# Side-chain edits in a minibinder against a Rhodobacterales host attachment protein

The target was a host attachment protein from Rhodobacterales, or possibly one domain of it, and the binder was a helical minibinder of 93 residues.

Target sequence: MKQLVTWIVLANSREVSLAENRGPGKGVHLVEGQTWQAEPVELPRDEAGVGHSIAGPGKSAVEQKDPQHKAEMGLAKEVCDALAKAFTAKKFDRLILVAGPKMLGLLRSKIDDSLVPAIAGEIAKDLSAQPMDALERQIGEVIAV

Starting binder: QRRRRREEIRRKYRRRLKTLLNYANDPNFNPEQFRFRIRWLIDMIIFEIEEEEDDDDELREFLEELLEYLKPIYREFSTDEFHFRVFRFYRRQ

The two are predicted to dock like this:
Amino acid sequence: MKQLVTWIVLANSREVSLAENRGPGKGVHLVEGQTWQAEPVELPRDEAGVGHSIAGPGKSAVEQKDPQHKAEMGLAKEVCDALAKAFTAKKFDRLILVAGPKMLGLLRSKIDDSLVPAIAGEIAKDLSAQPMDALERQIGEVIAV
Amino acid sequence: QRRRRREEIRRKYRRRLKTLLNYANDPNFNPEQFRFRIRWLIDMIIFEIEEEEDDDDELREFLEELLEYLKPIYREFSTDEFHFRVFRFYRRQ
């Protein structure tokens, strides 16, 4: 059997990076050049504020959420689009999602249907600032690193 | 626009149910992986309900009904129960 390539998505509300494991005993290594950043939060504009309220309160939660949430949704979408392309190009076999609860929910909502069978696990913690040895221990609870 | 969004979400969850059903018949079936995928789907539905503050009663009823069909499977774990509940869910749609 060939060794499975596992990509690990390390996300917080502002930044996403990728790590990789190429099989048991191979460890976990950052994939350089694979990072995404949230868009800067825009200042509020009031010229159309009254107009979009015509639909009333309780319309789409996205329209009622602060600009930070919108930036996080955009970040999650951009990452998931990139993951779908990489999966189609056969760059990895398995995926692990690592993010705090809110960002994890956003990632789940944006993941392409074709990727769902490839999800090997998730860790509902923001581990993006952790040193590599701590990350390896956490990932080792999901797959053999 | 509401009707279009509702149909897109319904199609998404029907596809996810079909993927889960296919896995339940996979010759490489793993019970722990199946439990993970059911939990994943449950968490998606809860998140969808929390993110959706629209007055779309039909969408909310669809999501809540689906959630009620999935929770017992996660607690009791049974592939026969899963097939039975998915079949009943599709019949009601």
């Amino acid at each position: 059997m060939k060794q499975l390539v596992t990509w690990i998505v390390l996300a917080n509300s502002r930044e996403v990076s990728l790590a990789e494991n190429r099989g048991p005993g191979k460890g976990v290594h950052l994939v350089e050049g694979q990072t995404w950043q949230a868009e800067p939060v825009e200042l509020p504009r009031d010229e159309a504020g009254v107009g979009h309220s015509i639909a009333g309160p309780g319309k789409s939660a996205v329209e009622q959420k602060d600009p930070q949430h919108k930036a996080e949704m955009g970040l999650a979408k951009e990452v998931c689009d990139a993951l779908a392309k990489a999966f189609t190009a056969k760059k990895f076999d398995r995926l692990i999602l690592v993010a705090g609860p809110k960002m994890l929910g956003l990632l789940r909502s944006k993941i392409d249907d074709s990727l769902v069978p490839a999800i090997a696990g998730e860790i509902a913690k923001d581990l993006s600032a952790q040193p590599m040895d701590a990350l390896e221990r956490q990932i080792g609870e999901v797959i053999a690193v | 626009q509401r009707r279009r969004r509702r149909e897109e979400i319904r199609r998404k969850y029907r596809r996810r149910l079909k993927t889960l059903l296919n896995y339940a018949n996979d010759p490489n079936f793993n019970p722990e992986q199946f439990r993970f995928r059911i939990r994943w789907l449950i968490d998606m539905i809860i998140f969808e309900i929390e993110e959706e503050e629209d007055d779309d009663d039909e969408l909310r009823e669809f999501l809540e009904e689906l959630l009620e069909y999935l929770k017992p499977i996660y607690r009791e774990f049974s592939t026969d129960e899963f097939h039975f509940r998915v079949f009943r869910f599709y019949r009601r749609q």

The site centred on target residues K102 to E122, with H69 and L97 nearby, and mixed charged side chains with nonpolar ones such as L106, I111, V116, P117 and I119. All structures and binding effects described here were computed, and none was measured. Each mutant was made from, and compared with, the best design up to that point, called the reference.

## 1. E48L

E48L, in binder helix 2, amounted to a large downgrade in predicted binding and was dropped. E48 had made no steady contact with the target, yet the leucine mutant could not be placed with confidence. The contacts did not explain the loss.

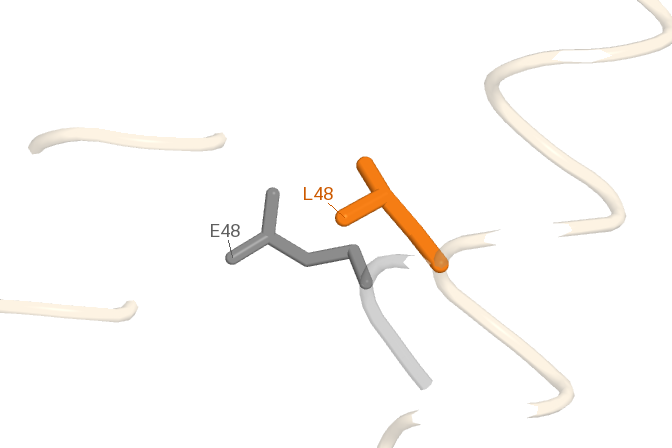
Close-up of E48L, with no target residue near enough to draw; close-ups show the old side chain in gray, the new one in orange and target residues in blue. Each close-up shows one of several predicted models, with close polar atoms joined by dashes; some don't hold up in repeat predictions, and the text doesn't count them.

## 2. E52Y

When the binder took on E52Y, in helix 2, its predicted engagement was enhanced, and this mutant became the reference. Neither side chain touched the target steadily, so the benefit may have been indirect. Binder K12 and R16 gained hydrogen bonds to the backbone of target S109 and R108, respectively. Binder R37 lost its bond to the P117 backbone, while binder D43 lost both its salt bridge with R108 and its proximity to the like-charged E122.

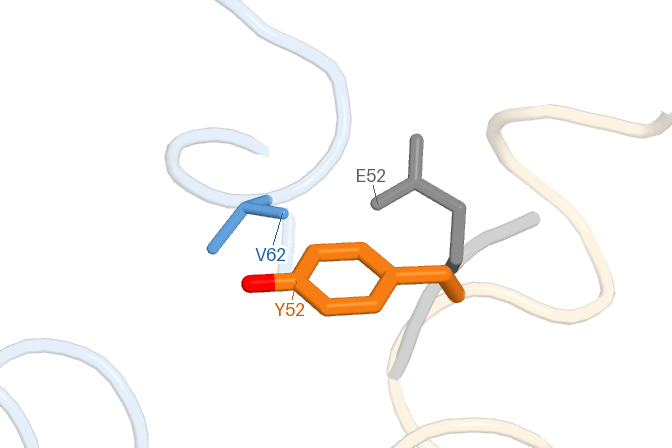
Close-up of E52Y with target V62.

## 3. R37M

With R37M present in helix 2, the modelled hold tightened, and the edit was carried forward. Both side chains rested on target P117, but uncharged methionine plausibly suited that nonpolar ring better. Binder T19 and Q33 also gained contacts with P117, and binder R16 with target I111.

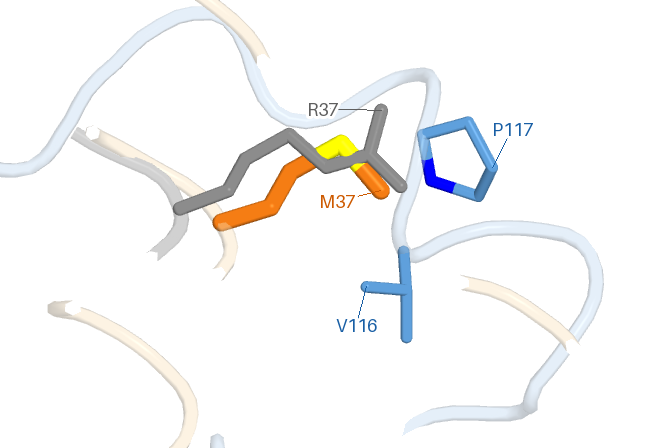
Close-up of R37M with target V116 and P117.

## 4. E48L

Binding under E48L, now made in the updated reference, was predicted to be severely impaired, and the edit was rejected. E48 lay against target S109 here, whereas the mutant again had no reliable bound arrangement. Leucine may suit this polar neighbour poorly, although that would not explain the earlier loss, when E48 had no steady partner.

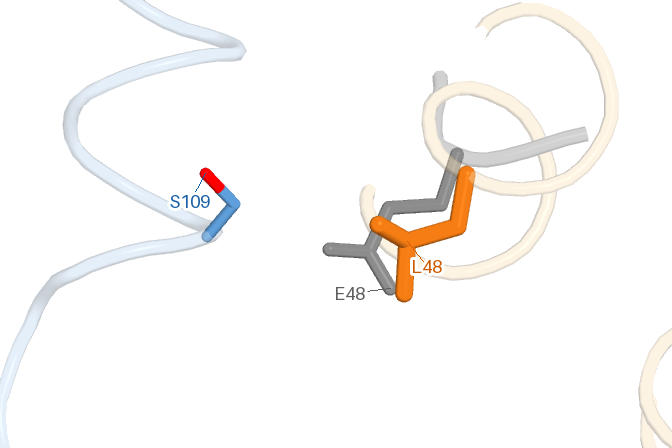
Close-up of E48L with target S109.

## 5. W40F

With W40F, the computed hold tightened, giving a new reference. Phenylalanine kept this helix 2 position against target R108, I111, V116, I119 and E122, giving up the tryptophan's hydrogen bond to E122. Binder M37 reached V116, and binder D43 regained its R108 salt bridge, again close to E122. A smaller, wholly nonpolar ring probably fitted this largely hydrophobic patch better.

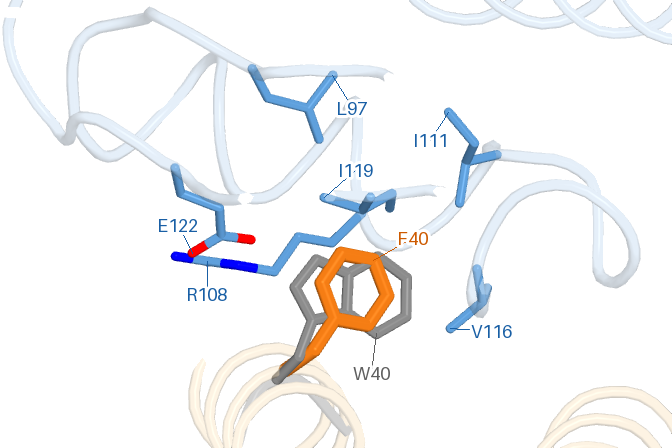
Close-up of W40F with target L97, R108, I111, V116, I119 and E122.

## 6. F47L

The F47L mutant's predicted binding fell far short of the reference, so F47 stayed. From helix 2, the ring had covered target K102, G105 and L106, while leucine reached only G105. Binder F40 also lost target I111, and binder E51 its bond to H69. Glycine leaves an open spot on a helix, which a broad, flat ring may cover best.

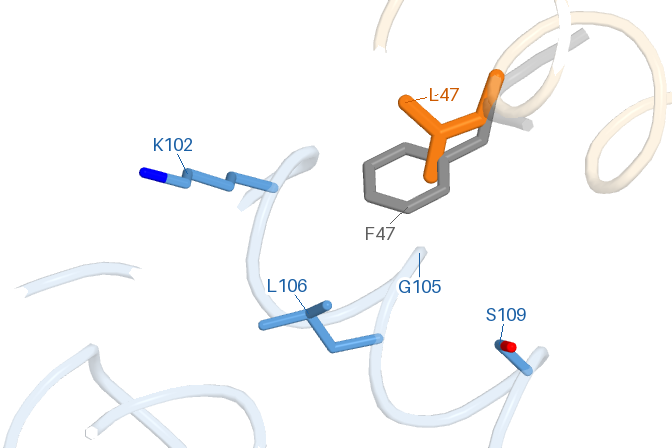
Close-up of F47L with target K102, G105, L106 and S109.

## 7. R16L

R16L, in helix 1, was neutral for predicted binding and was not adopted. Arginine had formed a salt bridge with target D113 and hydrogen bonds to the R108 and I111 backbone; leucine simply leaned on D113 and V116. New hydrogen bonds from binder K12 to the S109 backbone and binder T19 to D113 may have compensated.

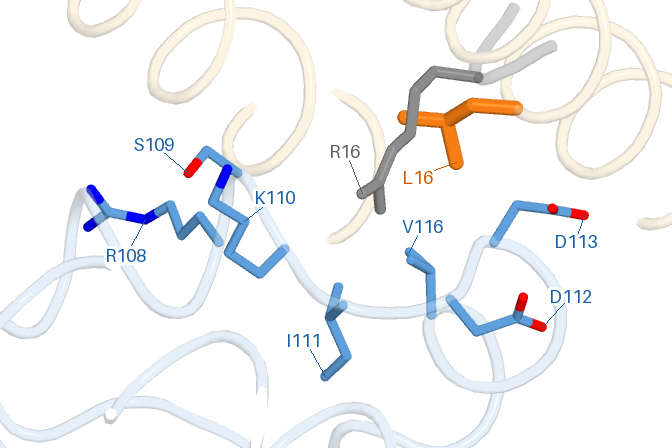
Close-up of R16L with target R108 to D113 and V116.

## 8. M44A

When the binder took on M44A, in helix 2, its modelled engagement was preserved, and the reference stood. Methionine had touched target R108 and S109, and alanine kept only R108. Binder K12 and F47 picked up S109, among other shifts, suggesting that neighbours could make up for a short side chain.

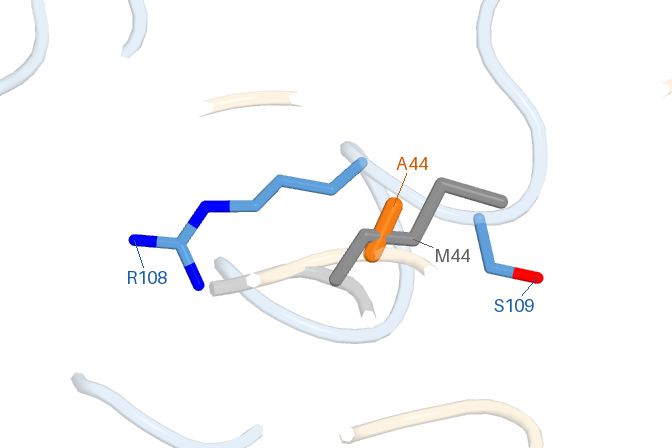
Close-up of M44A with target R108 and S109.

## 9. Q33F

With Q33F present in helix 2, the predicted hold loosened greatly, and the edit was discarded. Glutamine had hydrogen-bonded to the backbone of target P117 and I119. Phenylalanine, whose ring cannot form those bonds, merely lay on P117. Binder M37 lost P117, and binder R16 and F40 lost I111, suggesting that the glutamine had helped to seat its neighbours.

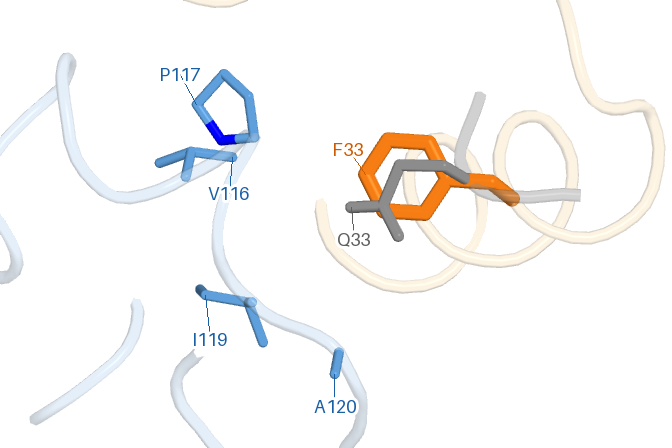
Close-up of Q33F with target V116, P117, I119 and A120.

## 10. F47K

Computed binding under F47K was impaired, and phenylalanine was retained. Lysine only grazed target P101, K102 and G105, and binder E51 again lost its bond to H69. Leucine had fared worse still, so charge repulsion from K102 could not be the shared cause. Loss of the ring's coverage fitted both results.

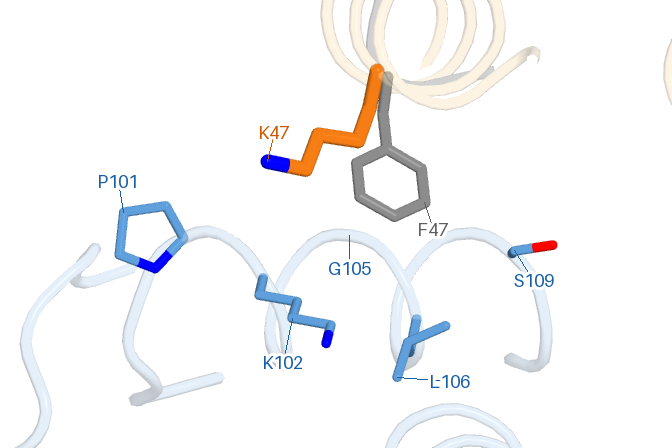
Close-up of F47K with target P101, K102, G105, L106 and S109.

## 11. R15K

With R15K, in helix 1, the predicted hold was essentially unchanged, and the reference was kept. Arginine had formed a salt bridge with target D113, which lysine scarcely reached. The bridge appeared dispensable, perhaps because binder R16 also paired with D113.

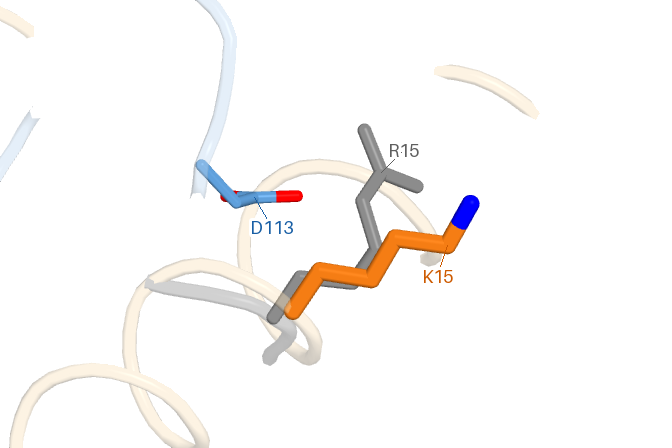
Close-up of R15K with target D113.

## 12. F40Y

The F40Y mutant underperformed the reference in modelled binding and was set aside. Tyrosine added a hydrogen bond to the target R108 backbone, but it no longer touched I111, and neither did binder R16. As with tryptophan, a bulkier ring bearing a polar group seemed to fit less well, despite its hydrogen bond.

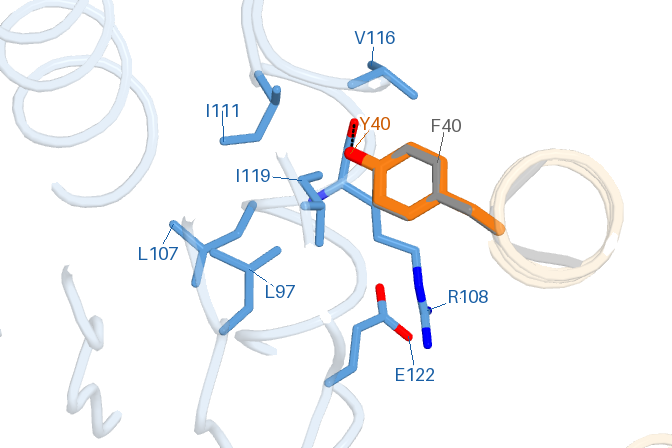
Close-up of F40Y with target L97, L107, R108, I111, V116, I119 and E122.

## 13. E51Q

E51Q, in helix 2, proved neutral for predicted binding and was not taken up. Glutamate had hydrogen-bonded to target H69, whereas glutamine only brushed it. Neither the charge nor the bond appeared to contribute much.

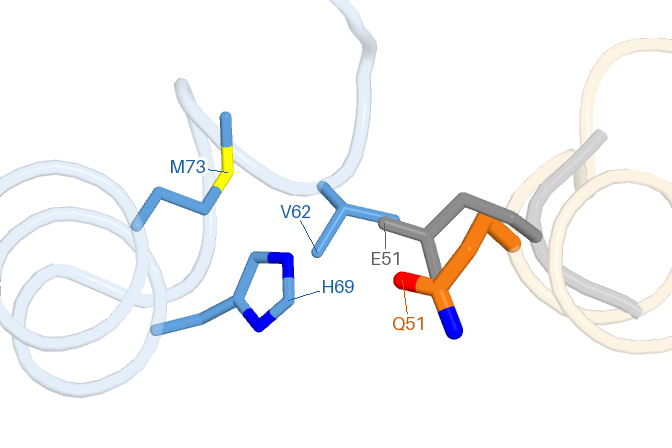
Close-up of E51Q with target V62, H69 and M73.

## 14. E61D

When the binder took on E61D, its computed engagement was preserved, leaving the reference in place. This helix 3 position had no lasting target contact before or after, and the shorter side chain kept the same charge.

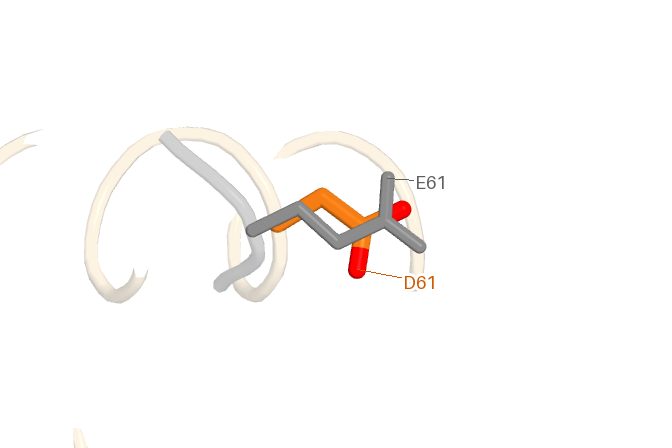
Close-up of E61D, with no target residue near enough to draw.

## 15. M44Q

With M44Q present, the modelled hold remained about the same, and M44 stayed. Glutamine touched target R108 and S109 as methionine had, although binder R16 lost V116. Together with the alanine result, this suggested that neither size nor hydrophobicity was essential here.

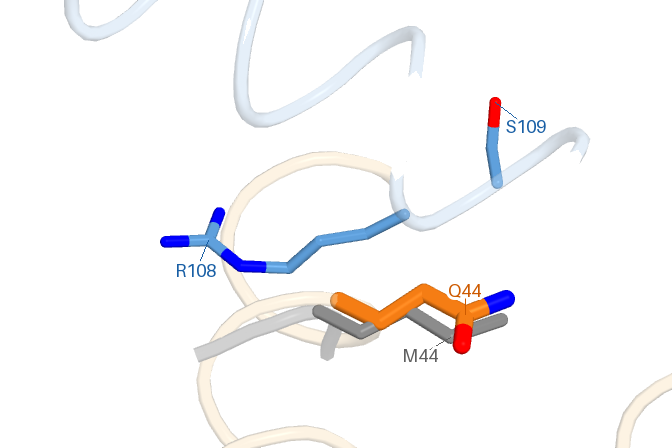
Close-up of M44Q with target R108 and S109.

## 16. E51I

Predicted binding under E51I was preserved, and the reference did not change. Isoleucine gave up the hydrogen bond to target H69 without finding another partner, and binder R16 lost I111. As with glutamine, the H69 bond seemed optional.

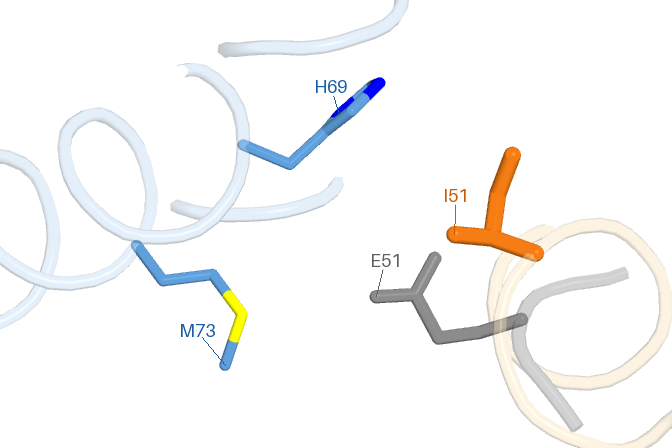
Close-up of E51I with target H69 and M73.

## 17. I45V

With I45V, in helix 2, the computed hold was about the same, so I45 was retained. Neither of these similar branched side chains engaged the target steadily. A new hydrogen bond from binder K12 to target S109 brought no evident advantage.

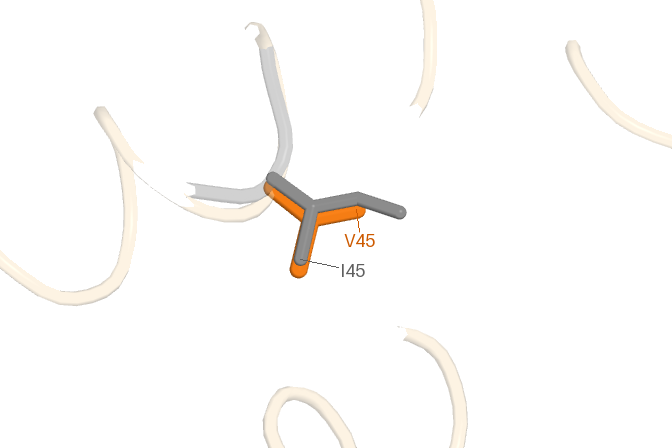
Close-up of I45V, with no target residue near enough to draw.

## 18. F36R

The F36R mutant paralleled the reference in predicted binding and was not carried forward. From helix 2, phenylalanine had lain across target I119, G121 and E122, while arginine made only glancing contact with I119 and A120. Binder F40 also lost E122. The contacts did not explain why these losses cost so little.

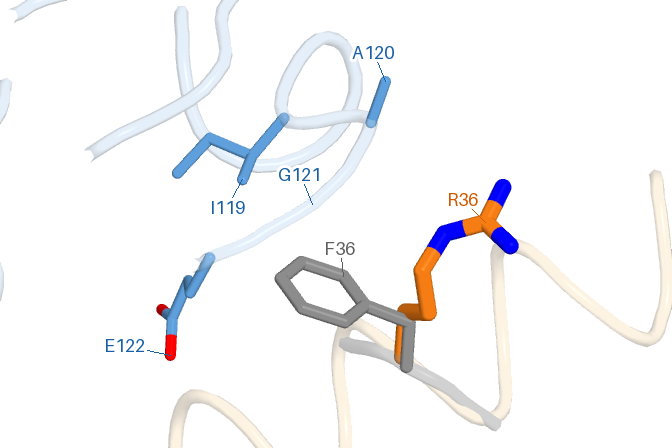
Close-up of F36R with target I119, A120, G121 and E122.

## The resulting design and the target's preferences

The best design combined E52Y, R37M and W40F, and its predicted binding was far better than that of the starting binder.

Final binder: QRRRRREEIRRKYRRRLKTLLNYANDPNFNPEQFRFMIRFLIDMIIFEIEEYEDDDDELREFLEELLEYLKPIYREFSTDEFHFRVFRFYRRQ

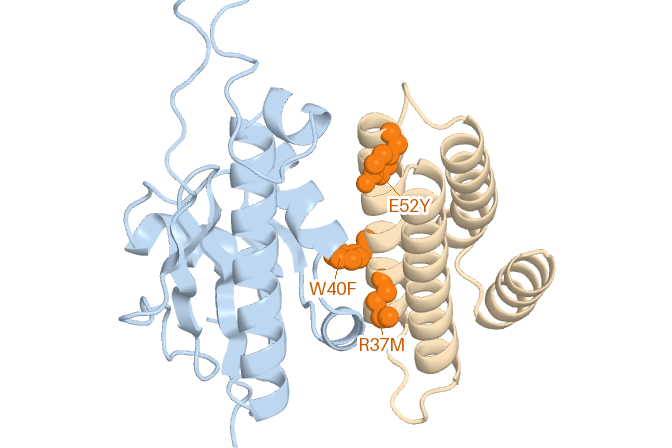
The whole final complex, with the target in pale blue, the binder in pale orange and the side chains that differ from the start as orange spheres.

The predictions favored an interface carried by binder helix 2. They preferred phenylalanine at position 40, against target R108, I111, V116, I119 and E122, and again at 47, across K102, G105 and L106. They also favored uncharged methionine at 37, on V116 and P117, and glutamine at 33, bonded to the P117 and I119 backbone. Glutamate at 48, which hydrogen-bonded to S109 in the final model, and tyrosine at 52 were preferred for less clear reasons.

Binder positions 15, 16, 36, 44, 45, 51 and 61 tolerated the single edits tried, even where a salt bridge to target D113 or the bond to H69 disappeared. The predictions argued against larger, partly polar rings at 40, leucine or lysine in place of the ring at 47, and nonpolar replacements such as phenylalanine at 33 or leucine at 48.